# Mutating a nanobody against a Poribacteria dinitrogenase iron-molybdenum cofactor protein

The target, from a Poribacteria bacterium: MKFALALYGNEISPHFGHCEKFLIVNTKDGKEISRKEVENPGHQPGLLPRLLAGEGIECIIAGGIGRRAQMLFSDSGVEVIAGAQGTPDAVIDAFLADELKTGENICDH

The starting nanobody (VHH): QVQLQESGGGLVQPGGSLRLSCAASGTTGILRKMGWYRQAPGKERELVASILLSGGATYAESVEGRFTISRDNVKNTLYLQMNSLKPEDTAMYYCRDVRRDSWGQGTQVTVSS

In silico complex, binder last:
Amino acid sequence: MKFALALYGNEISPHFGHCEKFLIVNTKDGKEISRKEVENPGHQPGLLPRLLAGEGIECIIAGGIGRRAQMLFSDSGVEVIAGAQGTPDAVIDAFLADELKTGENICDH
Amino acid sequence: QVQLQESGGGLVQPGGSLRLSCAASGTTGILRKMGWYRQAPGKERELVASILLSGGATYAESVEGRFTISRDNVKNTLYLQMNSLKPEDTAMYYCRDVRRDSWGQGTQVTVSS
């Protein structure tokens, strides 16, 4: 399965749409087998969910995700995990171990 | 780690209905995106329907309007209501926990007159 992390610096971005890049992680049998980075192409309404769904992700992880983006992901069958914090590797490890803890979605206007 | 047990398959006539269930056990964590998949003899396994933790559902084009996926997050159970069954729906049906990449053993659905 594939999932994406919205990143700012070396951390999970607090804001999905304003992240620097996405880290797309590919897994098999619950283990990471590859990863790639996709730069955020910048501000365009609705672009990012379509771009990421086109990559075949089944889940997106960020600190905050606005209501419009959440709806677009849901329409594409992409699971949304908001309220995540930490480094990419820590979040990946916690997610794959079913131990990822999340707070409030901070991108709820 | 997560154990998935499908039930509710069987033999049914064309136009009939079946309801599949998938009970999940062996985890204390959250079950997020779940799915039903099927594999007919000599074919590759294909997605039938998936459902998000929130309840948002997605269907294969071949089953849209006939099948309904649902979930009970208290019982950790996934359902597939199959109506207006056709011979081409004949397959082994599998439950999947998408994040864990875990599969059940399958339940056979056979649609024949």

The target site spans strands (Met1, Glu58, Glu79, Ile81), helices (Ser74, Phe95, Leu96) and loops (Gly77, Val78, Asp98, Glu99, Leu100). Numbering runs sequentially along each chain, without an antibody scheme.

Every structure and binding outcome here is a prediction, with no experiment behind it. Each candidate mutates the template, meaning the best design so far. That is initially the starting nanobody, which has no reliable modelled position on the target.

## L52Q

How does the L52Q candidate bind compared with the template? More weakly, the prediction says. This CDR2 mutation trades a hydrophobic side chain for a polar amide, but neither version docks reliably, so contacts cannot explain the loss.

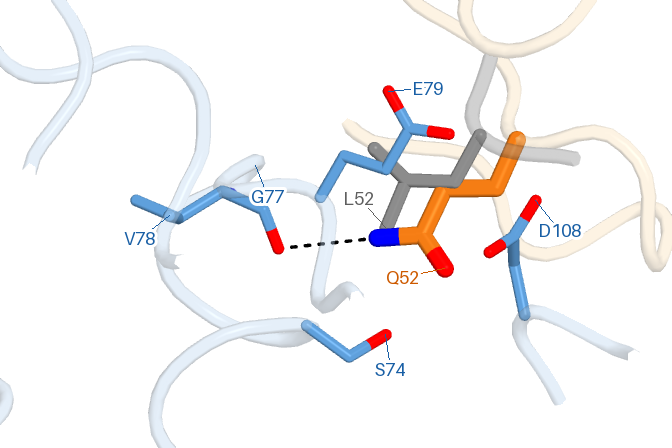
L52Q near target Ser74, Val78 and Glu79, with the old side chain gray, the new one orange and target residues blue. Throughout, dashed lines are the polar contacts of just the one model drawn; the text follows the consensus of the predictions, so the two can differ.

## L52A and R100W

What do L52A and R100W do to affinity? They lower it in the model. CDR2 loses bulk and CDR3 swaps a positive charge for a large ring, with no settled interface to show which matters.

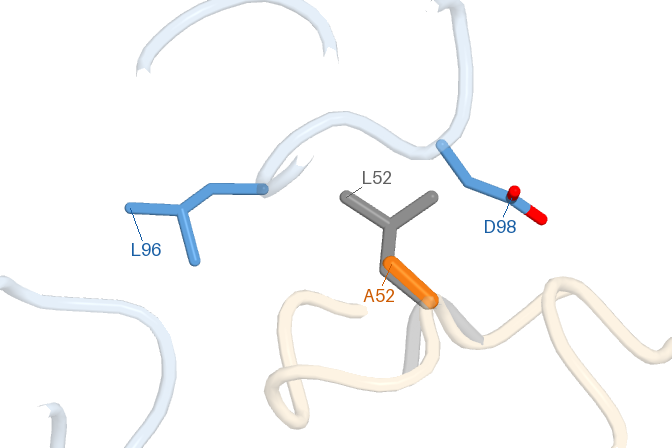
L52A with target Leu96 and Asp98, the old binder overlaid on the new pose.

## I30F, L53F, R99E and R100N

Does binding drop with I30F, L53F, R99E and R100N? Yes, predicted binding drops. CDR1 and CDR2 each gain a ring while CDR3 loses two arginines, and the nanobody's placement stays uncertain.

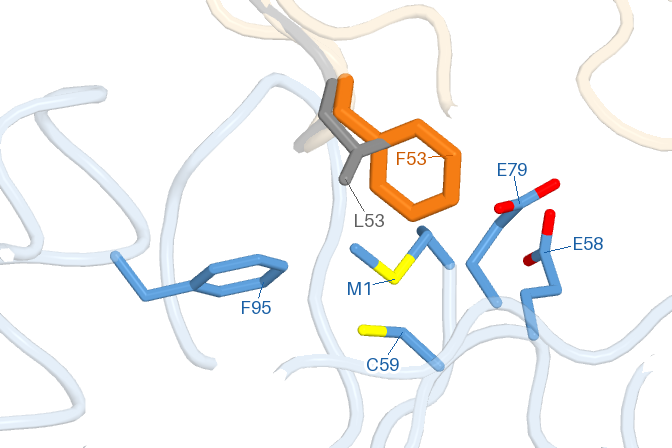
L53F with target Met1, Glu79 and Phe95, the old binder overlaid on the new pose.

## G29D and R32Y

Would G29D and R32Y hurt binding? Yes, they are predicted to hurt. Together they make CDR1 more negative, which may suit this acidic site poorly, though there is no dependable pose to check.

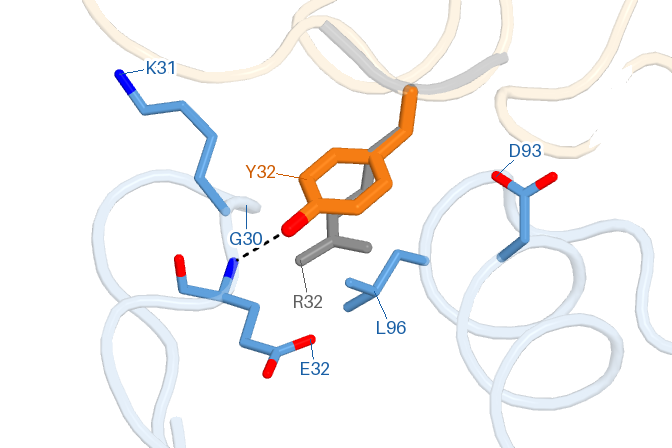
R32Y with target Glu32, Asp93 and Leu96, the old binder overlaid on the new pose.

## R32L and T58S

Is it true that with R32L and T58S the nanobody binds less well? True, as computed. Leucine removes a CDR1 charge and serine trims a methyl from CDR2. Docking remains too uncertain to suggest a cause.

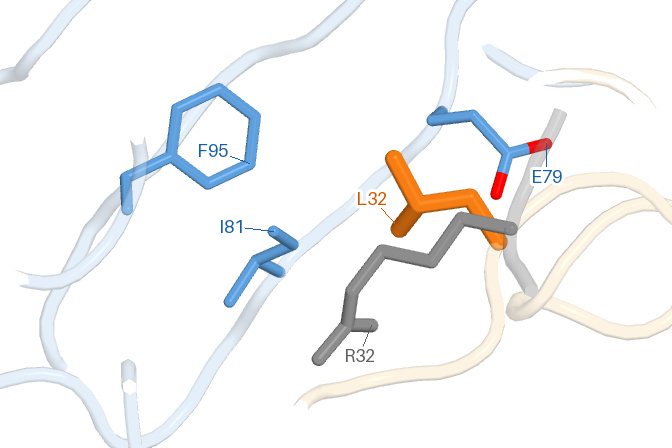
R32L beside target Glu79, Ile81 and Phe95.

## R99W

How does the R99W candidate compare? It is expected to bind more weakly. A bulky aromatic replaces a CDR3 arginine without giving the nanobody a definite position.

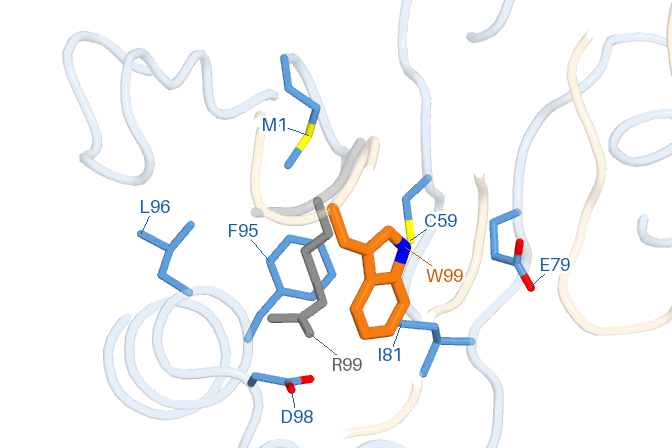
R99W among target Met1, Phe95, Leu96 and Asp98.

## K33N and L52D

What happens to affinity with K33N and L52D? Predicted affinity falls. Removing a CDR1 lysine and adding a CDR2 aspartate could be unwelcome near the target's carboxylates, but no trustworthy contacts confirm that.

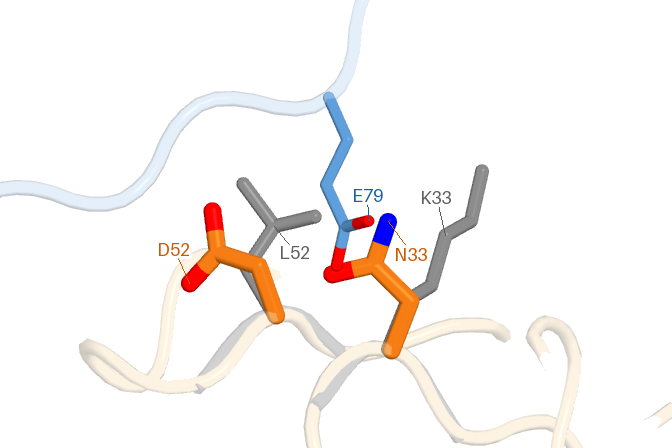
K33N and L52D with target Glu79, the old binder overlaid on the new pose.

## R32F and G56A

Does binding drop with R32F and G56A? No, it climbs in the prediction, and a credible pose appears. In CDR1, Phe32 rests against target Glu79 and Ile81, while Ala56 in CDR2 only grazes target Ser74. The ring looks like the anchor, although the mutations are not tested separately. This candidate becomes the template.

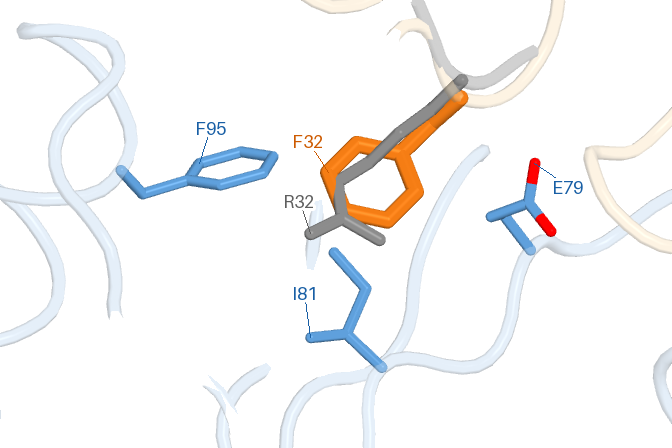
R32F beside target Glu79, Ile81 and Phe95.

## G29R, I30P, T58N and R99I

Would G29R, I30P, T58N and R99I hurt? No, they should help, according to the model, and all four are kept.

In CDR1, Gly29 only brushed target Asp98, whereas Arg29 leans on it and forms a salt bridge with target Glu99. Binder positions 30 and 58 remain marginal. In CDR3, Arg99 lay against target Phe95 and paired with Asp98. Ile99 gives up that salt bridge and nestles against the target's hydrophobic Met1, Phe95 and Leu96.

The pose also shifts. Binder Phe32 leaves target Glu79 for Phe95 and Asp98, hydrogen bonding to the latter through its own backbone. Binder Thr27 loses its hydrogen bond to target Asp98, and binder Lys33 its salt bridge to target Glu58. No single mutation can take the credit.

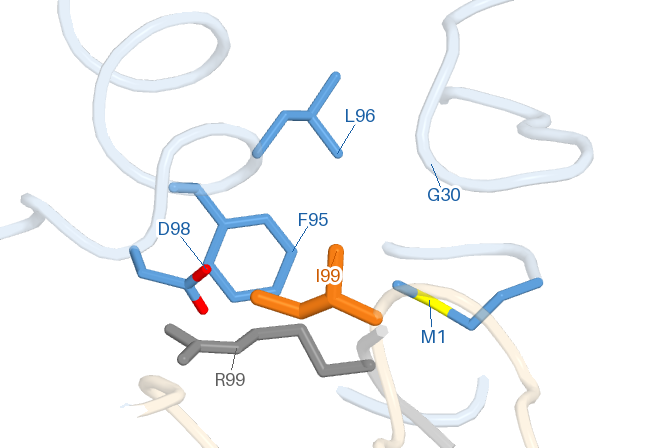
R99I among target Met1, Phe95, Leu96 and Asp98.

## F32N and R96Y

Is it true that F32N and R96Y leave the nanobody binding less well? True, far less well in the prediction. Binder Phe32 was covering target Ile81, Phe95, Asp98 and Leu100, and Arg96 in CDR3 was paired with target Glu58. With both ring and charge gone, the pose becomes unreliable. Either loss could be responsible.

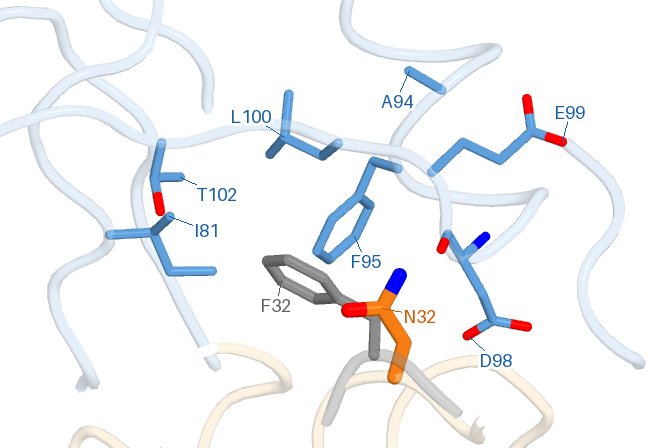
F32N with target Ile81, Phe95, Asp98 and Leu100, the candidate overlaid on the template's pose.

## K33L

How does the K33L candidate bind? Far more tightly than the template, the model predicts. Lys33 in CDR1 formed a salt bridge with target Glu79, and Leu33 packs against that same residue. Burying a charge means stripping away its water, a cost the salt bridge may not have repaid, while leucine offers nonpolar contact without it. Leu33 joins the template.

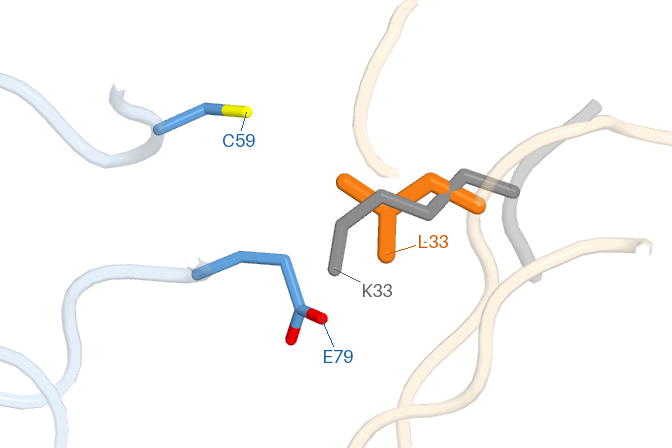
K33L beside target Cys59 and Glu79.

## F32Y and N58M

What do F32Y and N58M do to affinity? They raise the predicted affinity, and both are carried forward. Binder Tyr32 keeps phenylalanine's contacts and adds a hydrogen bond to the backbone of target Leu100. In CDR2, Met58 trades asparagine's hydrogen bond with target Ser74 for packing along Ser74, Gly77, Val78 and Glu79. Either gain might outweigh binder Ile99 losing touch with target Met1.

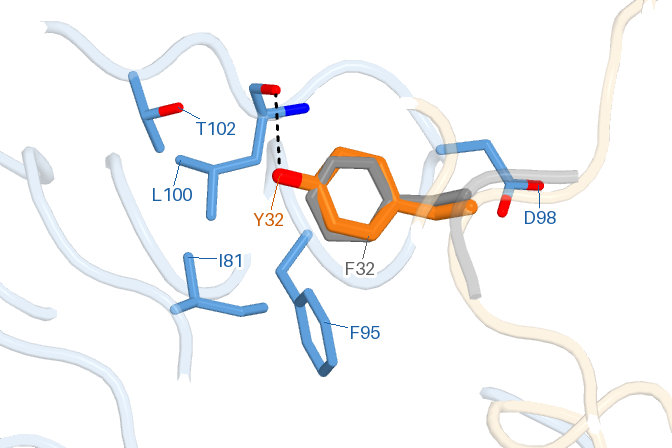
F32Y among target Ile81, Phe95, Asp98 and Leu100.

## L31T and I99T

Does binding drop with L31T and I99T? Yes, the computed drop is large. Binder position 31, in CDR1, merely skims target Asp98 before and after. Binder Thr99 keeps isoleucine's contact with target Leu96 but loses Phe95, suggesting it is too small and polar for this patch, though L31T may contribute.

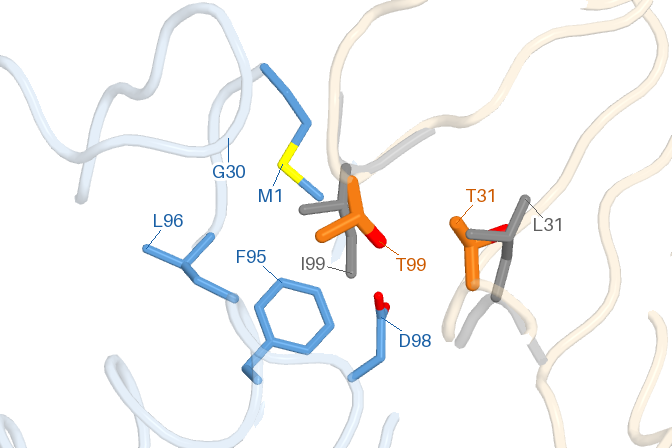
I99T and L31T with target Phe95, Leu96 and Asp98.

## Y32H and L52Y

Would Y32H and L52Y hurt? Yes, they are predicted to hurt badly, leaving no dependable pose. Histidine is smaller than binder Tyr32 and probably cannot reproduce its packing and its reach to target Leu100. Tyrosine may also crowd the spot where binder Leu52 meets target Glu79 and Ile81.

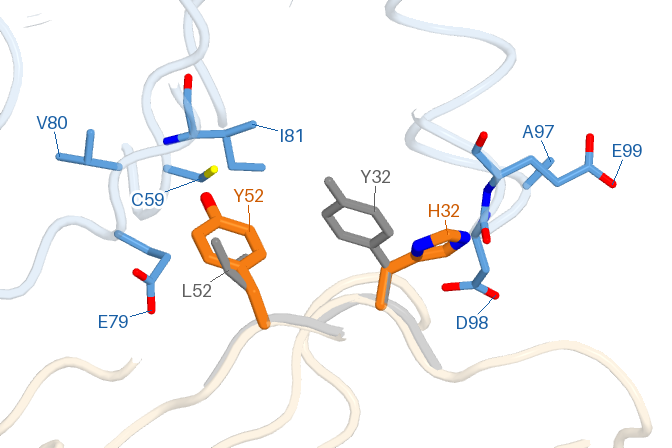
Y32H and L52Y with target Glu79, Ile81 and Asp98, the candidate overlaid on the template's pose.

## Y59F and R96E

Is it true that Y59F and R96E weaken binding? True, and by a wide margin in the model. Binder position 59, in CDR2, hardly reaches target Ser74 with either ring. Binder Glu96 loses arginine's salt bridge to target Glu58 and finds no stable partner, even as binder Ile99 regains target Met1. The charge reversal is the likelier cause.

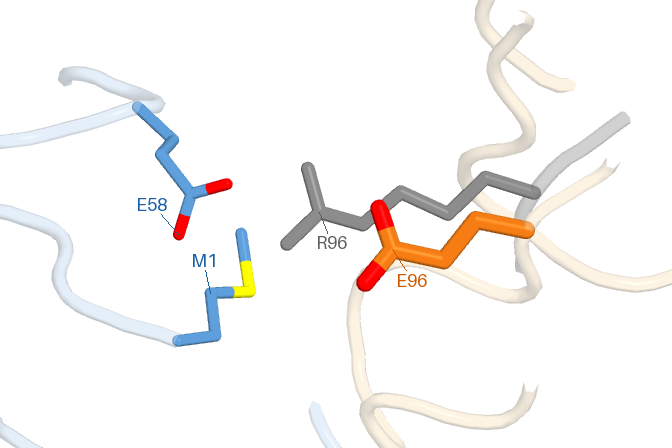
R96E beside target Met1 and Glu58.

## L33N, S50Y, I51K and I99L

How does the candidate with L33N, S50Y, I51K and I99L bind? Far more weakly, as modelled, and without a clear pose. Three mutations surround target Glu79, which binder Leu33 packed against, Ser50 hydrogen bonded to and Ile51 brushed. The fourth reshapes the side chain facing target Phe95 and Leu96. Their effects cannot be separated.

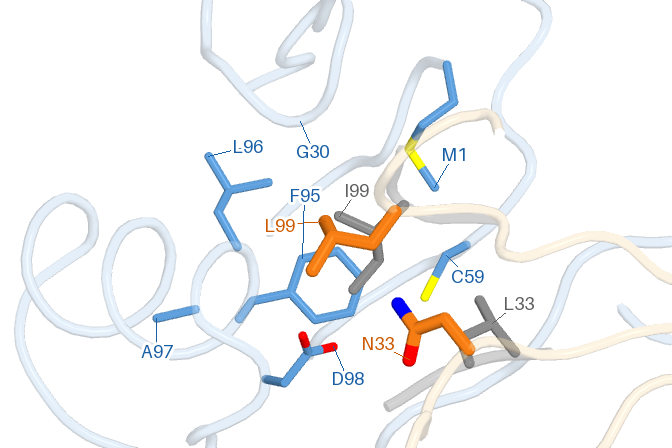
I99L and L33N with target Cys59, Phe95 and Leu96, the candidate overlaid on the template's pose.

## I99R

What does I99R do to affinity? It sharply lowers the predicted affinity. Restoring the original arginine removes isoleucine's packing on target Phe95 and Leu96, and the pose becomes uncertain. This lone mutation suggests that the template needs compact hydrophobic contact here more than a charge near target Asp98.

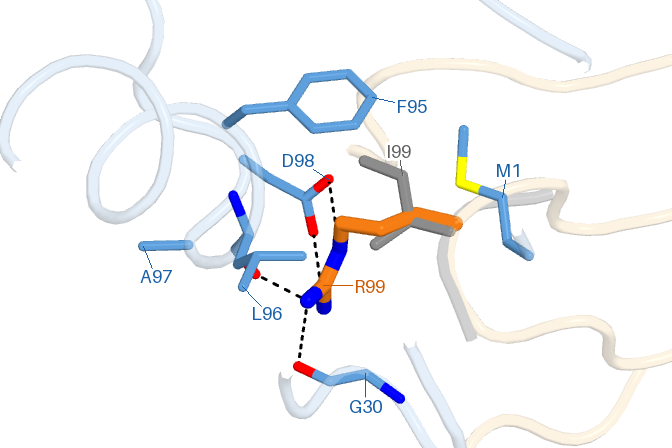
I99R among target Met1, Phe95, Leu96 and Asp98.

## What this target wants

The best design is the template formed by F32Y and N58M. It has a confident modelled interface and is predicted to bind far better than the start.

Its sequence: QVQLQESGGGLVQPGGSLRLSCAASGTTRPLYLMGWYRQAPGKERELVASILLSGAAMYAESVEGRFTISRDNVKNTLYLQMNSLKPEDTAMYYCRDVIRDSWGQGTQVTVSS

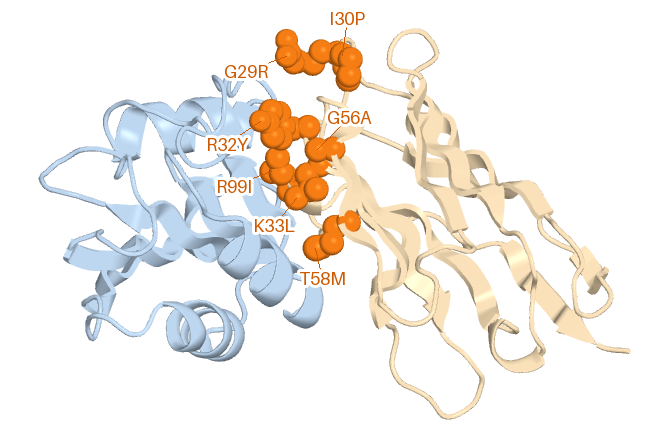
The final complex, with the target pale blue, the binder pale orange and side chains that differ from the start as orange spheres.

The predictions favor a nonpolar center. Binder position 32 suits a large aromatic, with tyrosine covering target Ile81, Phe95 and Leu100 and adding a hydrogen bond. Binder Ile99 suits target Phe95 and Leu96, supported by binder Val98 on target Met1. Around target Glu79, the favored binder residues are Leu33, Leu52 and Met58 for packing and a small Ser50 for hydrogen bonding. Framework Leu47 rests on target Gly77.

Positive charge fits at selected positions: binder Arg96 pairs with target Glu58, Arg100 pairs with target Asp98 and bonds to the Leu96 backbone, and Arg29 lies against target Glu99.

The clearest things to avoid are lysine at binder position 33 and arginine at 99, each tested alone. Combined mutations also argue against small polar residues at 32 or 99, replacing Leu52, and an acid at 96. Even beside an acidic target residue, the predictions can favor packing over a salt bridge.